Scientist: The target is an AsnC family protein from Tropicibacter.

Target sequence: MTCVFIQIRCKPGTAYRVAGDIALREIHSELYSTSGEYDLLVKLYIPEGEDVGKYINDQLLDIEGIERTLTTLTFRAF

Starting minibinder sequence: GPPPSGIPPEFTVIVSVPPKDDEDVSEEEKRRAAEALRRAEAAVAALRANPAIAPRNVRMVMVEYERQ

Modelled complex:
């Protein structure tokens, strides 16, 4: 499993709806509201061998109200 | 599918490895660090090969893990 974090900037007034859409997909291990440049933080695990760009596009980037995403893939020696 | 109306998706690939100067790093940890780096490099290559992702929007960052 690859541990991935997604920071999501939502269109004004849409953050609650976007969070609900993510929650209904049940792909995340953790979902938070955040302050600053981004509105939401998603933690998820992607199976080994999956194309991360395609996986995220199939699941998240088609959600209405998303303006910007920054996806962080993490690889640890331990 | 049509391109999104917002900013194109951005990706950061972080690989965390033990400090190179830490003499307490075992040979097993060194092997795991090499494997983690190889997986991170493969992920960067795959992301940059995706036609929906602009290569300049993919960055790789190596972080040395400190004891704490």
């Amino acid at each position: 499993m690859t541990c991935v974090f997604i920071q999501i900037r939502c269109k004004p007034g849409t953050a609650y709806r976007v969070a609900g859409d993510i929650a209904l997909r049940e792909i995340h291990s953790e979902l938070y509201s955040t302050s600053g440049e981004y509105d939401l933080l998603v933690k998820l695990y992607i199976p080994e061998g999956e194309d991360v760009g395609k996986y995220i596009n199939d699941q998240l980037l088609d959600i209405e109200g998303i303006e910007r995403t920054l996806t962080t893939l993490t690889f640890r020696a331990f | 599918g049509p391109p999104p109306s917002g900013i194109p998706p951005e990706f950061t690939v972080i690989v965390s490895v033990p400090p190179k100067d830490d003499e307490d790093v075992s040979e097993e940890e060194k092997r795991r660090a090499a494997e983690a780096l190889r997986r991170a490099e493969a992920a960067v290559a795959a992301l940059r090969a995706n036609p929906a992702i602009a290569p300049r929007n993919v960055r790789m960052v190596m972080v040395e893990y400190e004891r704490q």

All structures and binding outcomes discussed here are computed predictions rather than measurements.

What does R32K, in the binder's first helix, do?

Colleague: It is predicted to be neutral. Binder R32 rests against target A77, while lysine keeps the positive charge but finds no lasting partner, which suggests that this contact is dispensable. The starting design remains the parent sequence, on which the next variant is built.

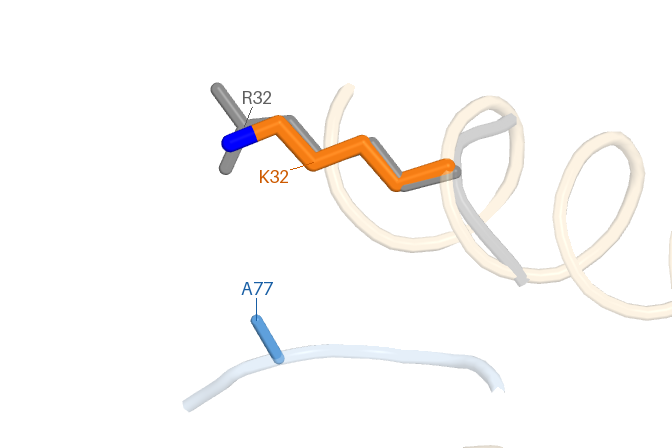
R32K beside target A77, with the old side chain in gray, the new one in orange and target residues in blue. Throughout, dashed lines are the polar contacts of just the one model drawn; the description keeps to bonds found in a majority of the models.

Scientist: What about V13S, in the binder's first strand?

Colleague: Computed binding goes down sharply. The valine lies against target L73 and F75, and with serine the binder has no reliable placement. A small polar side chain is probably a poor match for those hydrophobic residues, so valine stays.

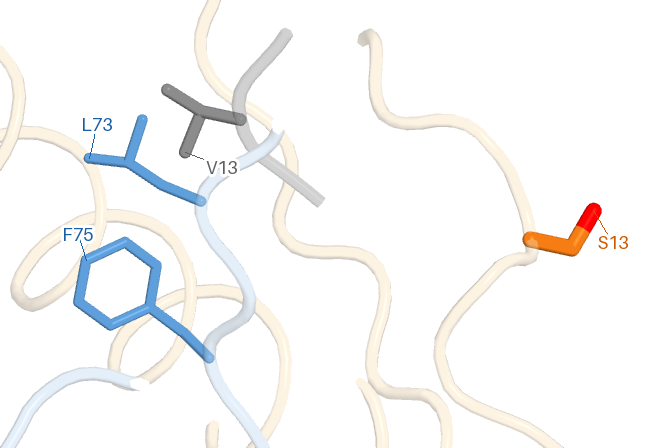
V13S laid onto the parent's pose, with target L73 and F75.

Scientist: How do A40H and A43L fare together in the helix?

Colleague: Predicted affinity decreases greatly. Both alanines sit against the ring of target F75, and the variant cannot be positioned with confidence. Larger side chains may crowd that ring, though the effect cannot be assigned to either replacement. Neither is kept.

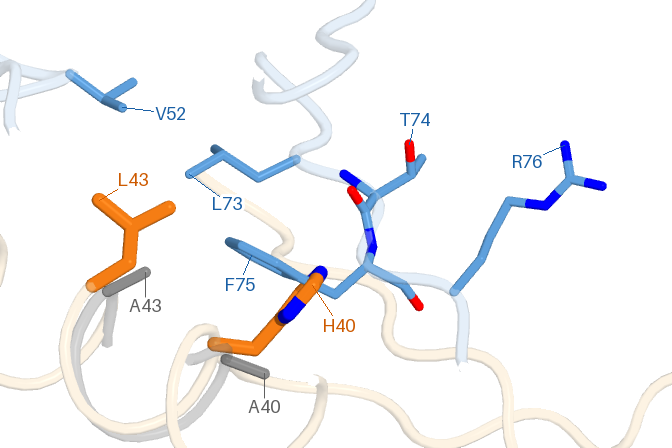
A40H and A43L laid onto the parent's pose, with target V52, L73, T74, F75 and R76.

Scientist: And V17L in the strand, with A36M in the helix?

Colleague: Computed binding holds about level. Binder V17 only grazes target A77, and leucine makes no consistent contact. Where A36 touches target F75, the flexible methionine also reaches R76 and A77. Binder S16 gains contact with target F78, while binder R32 loses A77. The parent sequence stands.

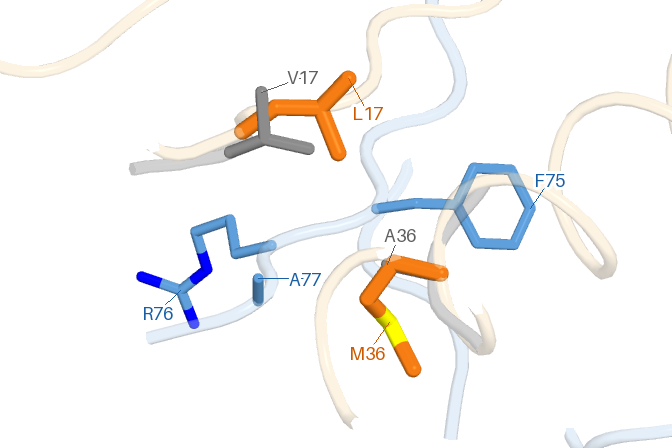
V17L and A36M with target F75, R76 and A77.

Scientist: What happens with A40I alone?

Colleague: It is predicted to be strongly deleterious. Alanine's contact with target F75 gives way to an uncertain binding arrangement. Isoleucine is hydrophobic too, so the likely problem is fitting its branched bulk between the helix and the ring. It is not carried forward.

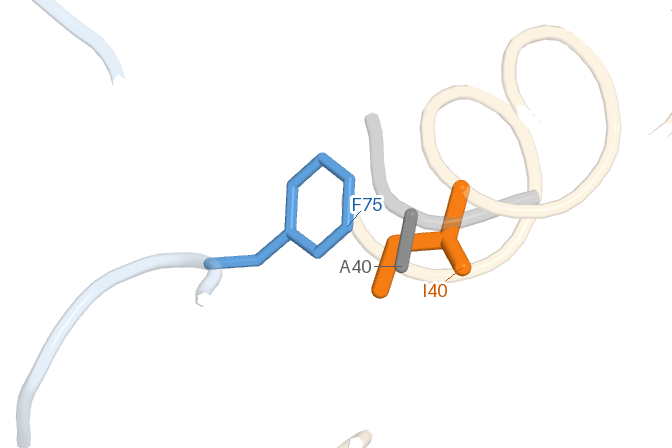
A40I beside target F75.

Scientist: Back on the strand, what does F11N do?

Colleague: It is expected to hurt badly. Binder F11 covers target G53 and T71, and with asparagine no dependable complex emerges. Glycine leaves a surface that a flat ring can approach closely, and a short polar amide presumably cannot cover it as well. Phenylalanine is retained.

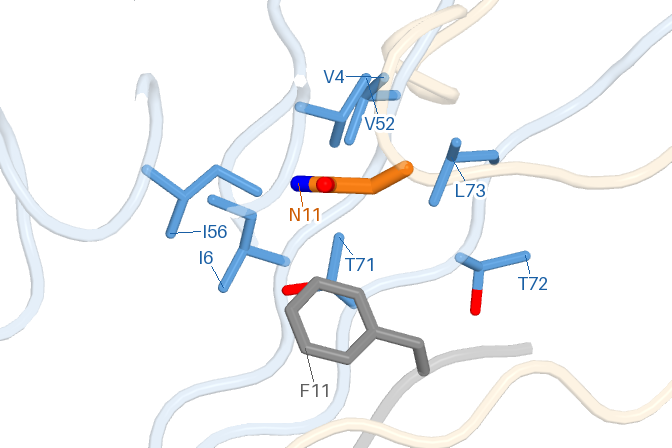
F11N laid onto the parent's pose, with target residues including V52, I56, T71 and L73.

Scientist: How does R32Y compare with the parent sequence?

Colleague: Computed binding goes down steeply. Tyrosine leans on target R76, whereas arginine meets A77. That shift does not explain the drop, since lysine also gives up A77 without penalty. The rigid ring or the lost charge may matter, and arginine stays.

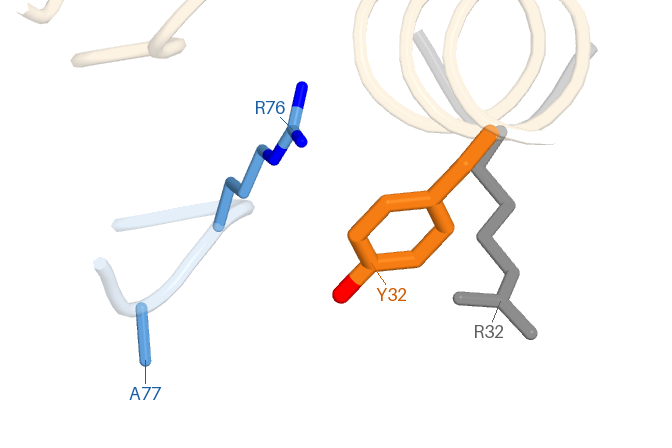
R32Y with target R76 and A77.

Scientist: What comes of P8E in the strand, together with A40G?

Colleague: Predicted affinity increases. Neither proline nor glutamate at position 8 holds a steady contact here, and glycine only brushes target F75, against which alanine rests. Binder I7 shifts from target R68 to L61, and binder V15 loses touch with F75. The binder may be settling differently, but the contacts offer no clear cause, and neither replacement can be credited alone. Both enter the parent sequence.

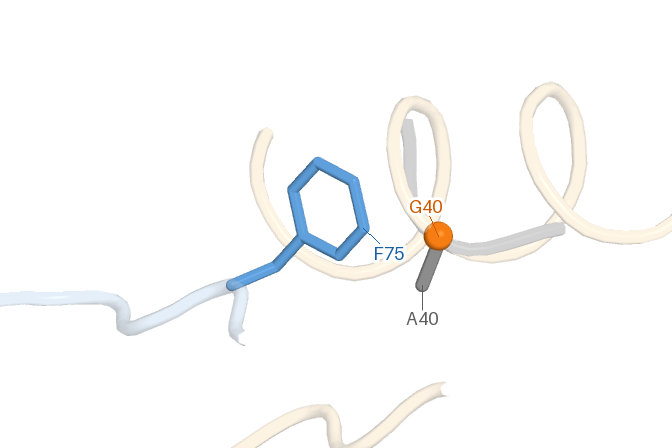
A40G beside target F75.

Scientist: And P9Q, at the neighbouring strand position?

Colleague: It is predicted to be beneficial. Glutamine keeps proline's contact with target L61 and adds a hydrogen bond to N57. Binder E8 gains a backbone hydrogen bond with target E67, and both I7 and E8 now touch target R68, although binder E10 loses L70 and F11 loses G53. Removing proline's constraint plausibly lets the strand pair further along the target, while the amide supplies a polar partner. Q9 joins the parent sequence.

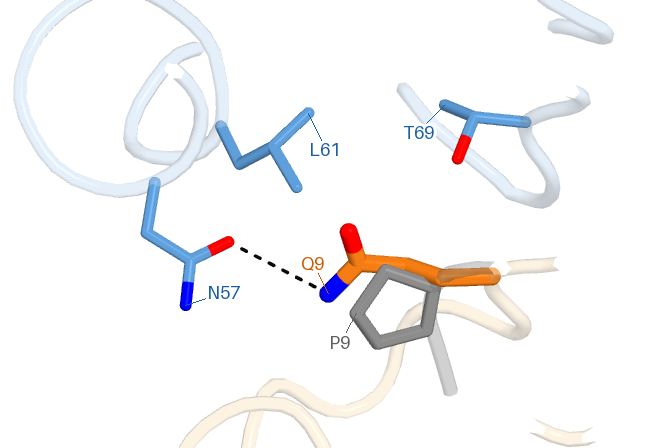
P9Q with target N57, L61 and T69.

Scientist: What about S5N and I7V, in the loop before the strand?

Colleague: Predicted affinity is essentially unchanged. Binder S5 has no regular partner, whereas asparagine hydrogen-bonds to the backbone of target L61. Binder I7 touches target L61, I66 and R68, and the shorter valine keeps only I66 and R68. The pair is not adopted.

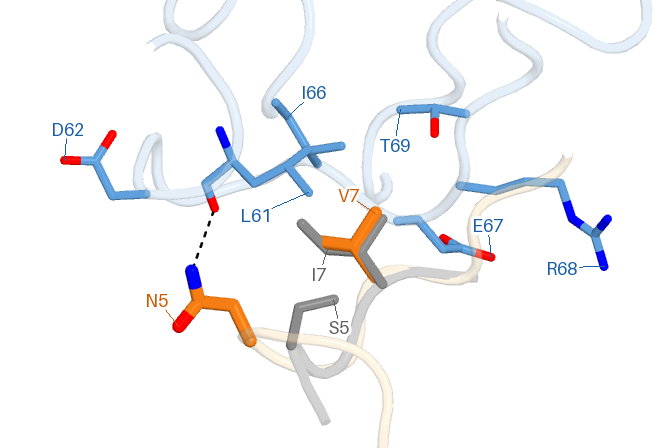
S5N and I7V with target L61, D62, I66, E67, R68 and T69.

Scientist: What does Q9D do?

Colleague: Computed binding goes down. Aspartate hydrogen-bonds to target T69 but gives up glutamine's bond to N57 and its contact with L61. Binder I7 loses L61 as well. The shorter, charged side chain seems less able to span N57 and the hydrophobic L61, so glutamine remains.

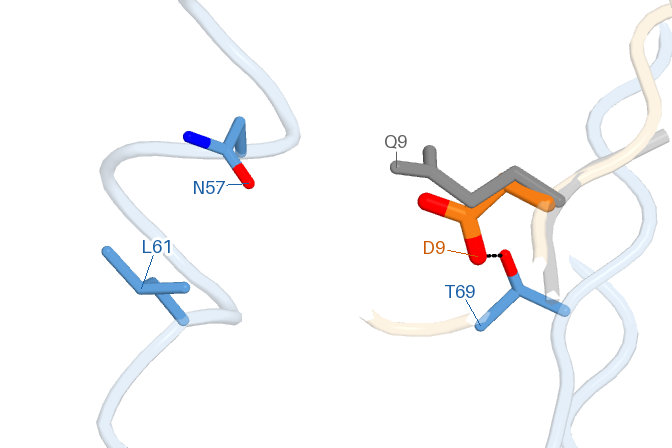
Q9D with target N57, L61 and T69.

Scientist: How does S5N behave by itself?

Colleague: It is expected to make little difference. Where serine has no stable contact, asparagine just skims target N57 and L61, without the hydrogen bond seen alongside I7V. Binder E10 regains contact with target L70. Position 5 looks peripheral, and the parent sequence keeps serine.

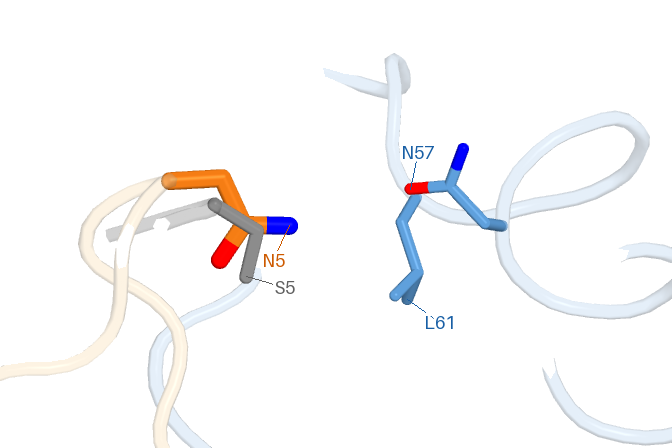
S5N near target N57 and L61.

Scientist: And I7V by itself?

Colleague: That is predicted to be neutral too. Valine holds on to target I66 but lets go of L61 and R68. A smaller hydrophobic residue apparently suffices in this loop, though it offers no advantage, and I7 stays.

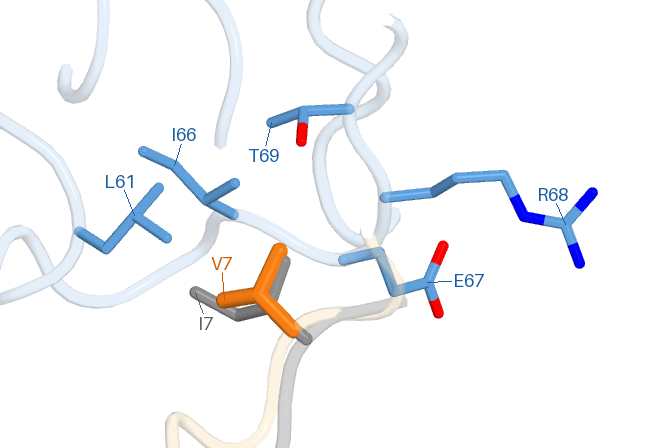
I7V with target L61, I66, E67, R68 and T69.

Scientist: What about P2K, near the binder's amino terminus?

Colleague: Computed binding stays about the same. Neither proline nor lysine engages the target consistently, so the added charge probably has little to act on. The replacement is left out.

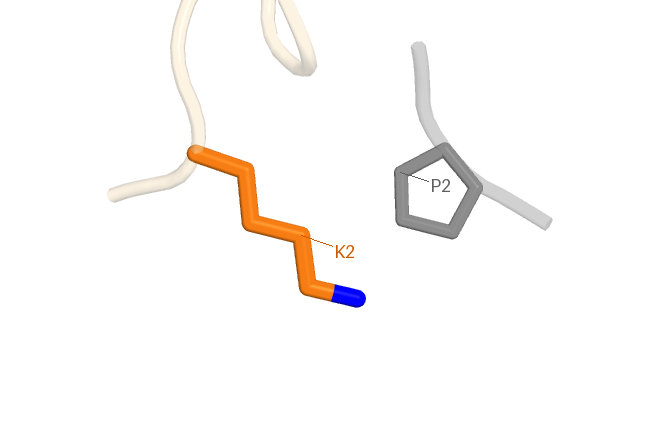
P2K with the parent binder laid onto the new pose, and no target residue near enough to draw.

Scientist: What happens with I14Q, within the strand?

Colleague: Predicted affinity hardly moves. Glutamine loses isoleucine's packing against target T72, and binder I7 loses R68, but the backbone hydrogen bonds from position 14 to target L73 and F75 persist. This position seems to contribute mainly through its backbone, unlike neighbouring V13. The parent sequence is unchanged.

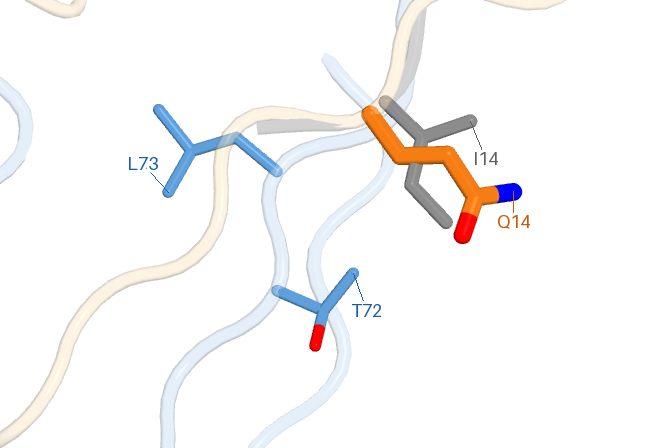
I14Q with target T72 and L73.

Scientist: In the helix, how does A36T fare?

Colleague: It is expected neither to help nor to hurt. In this parent sequence, A36 touches target F75 and R76. Threonine adds A77, while binder R32 loses it, much as in the methionine variant. One contact may simply stand in for the other, and alanine is kept.

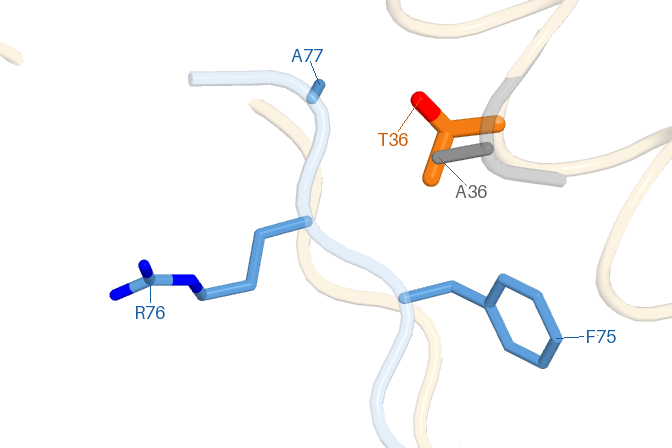
A36T with target F75, R76 and A77.

Scientist: And A36L?

Colleague: Predicted affinity decreases. Leucine also extends alanine's contacts with target F75 and R76 to A77, but binder S16 loses its backbone hydrogen bond to A77. Size alone is an unlikely cause, since methionine is tolerated alongside V17L. Leucine's particular branched shape may disturb the end of the strand pairing. It is not kept.

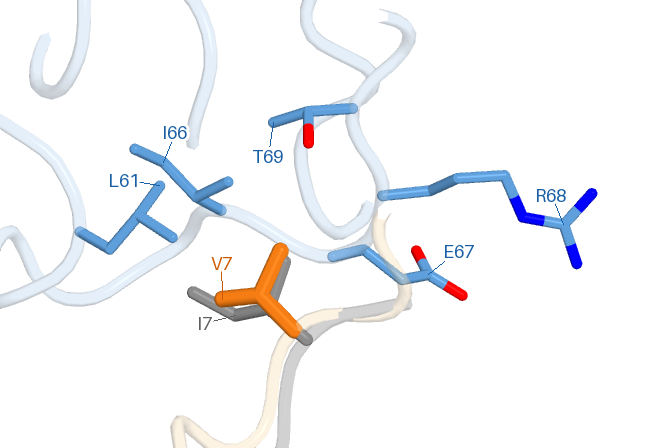
A36L with target F75, R76 and A77.

Correction needed—

Scientist: And I7V with A46S?

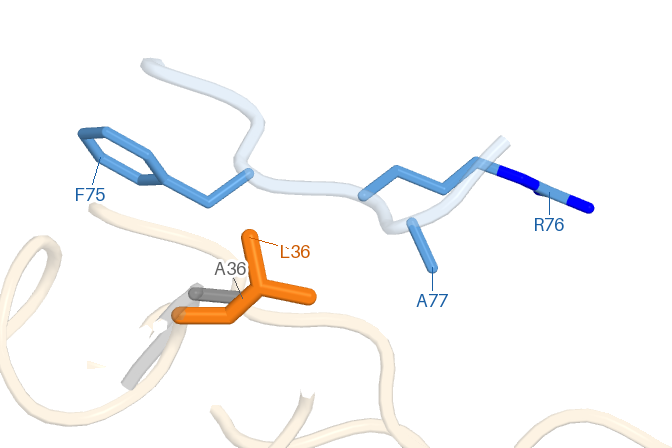

GPPPSGIEQEFTVIVSVPPKDDEDVSEEEKRRAAEALRRGEAAVAALRANPAIAPRNVRMVMVEYERQ



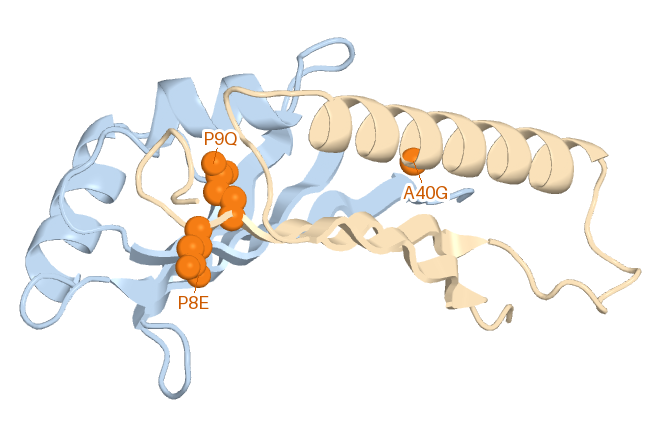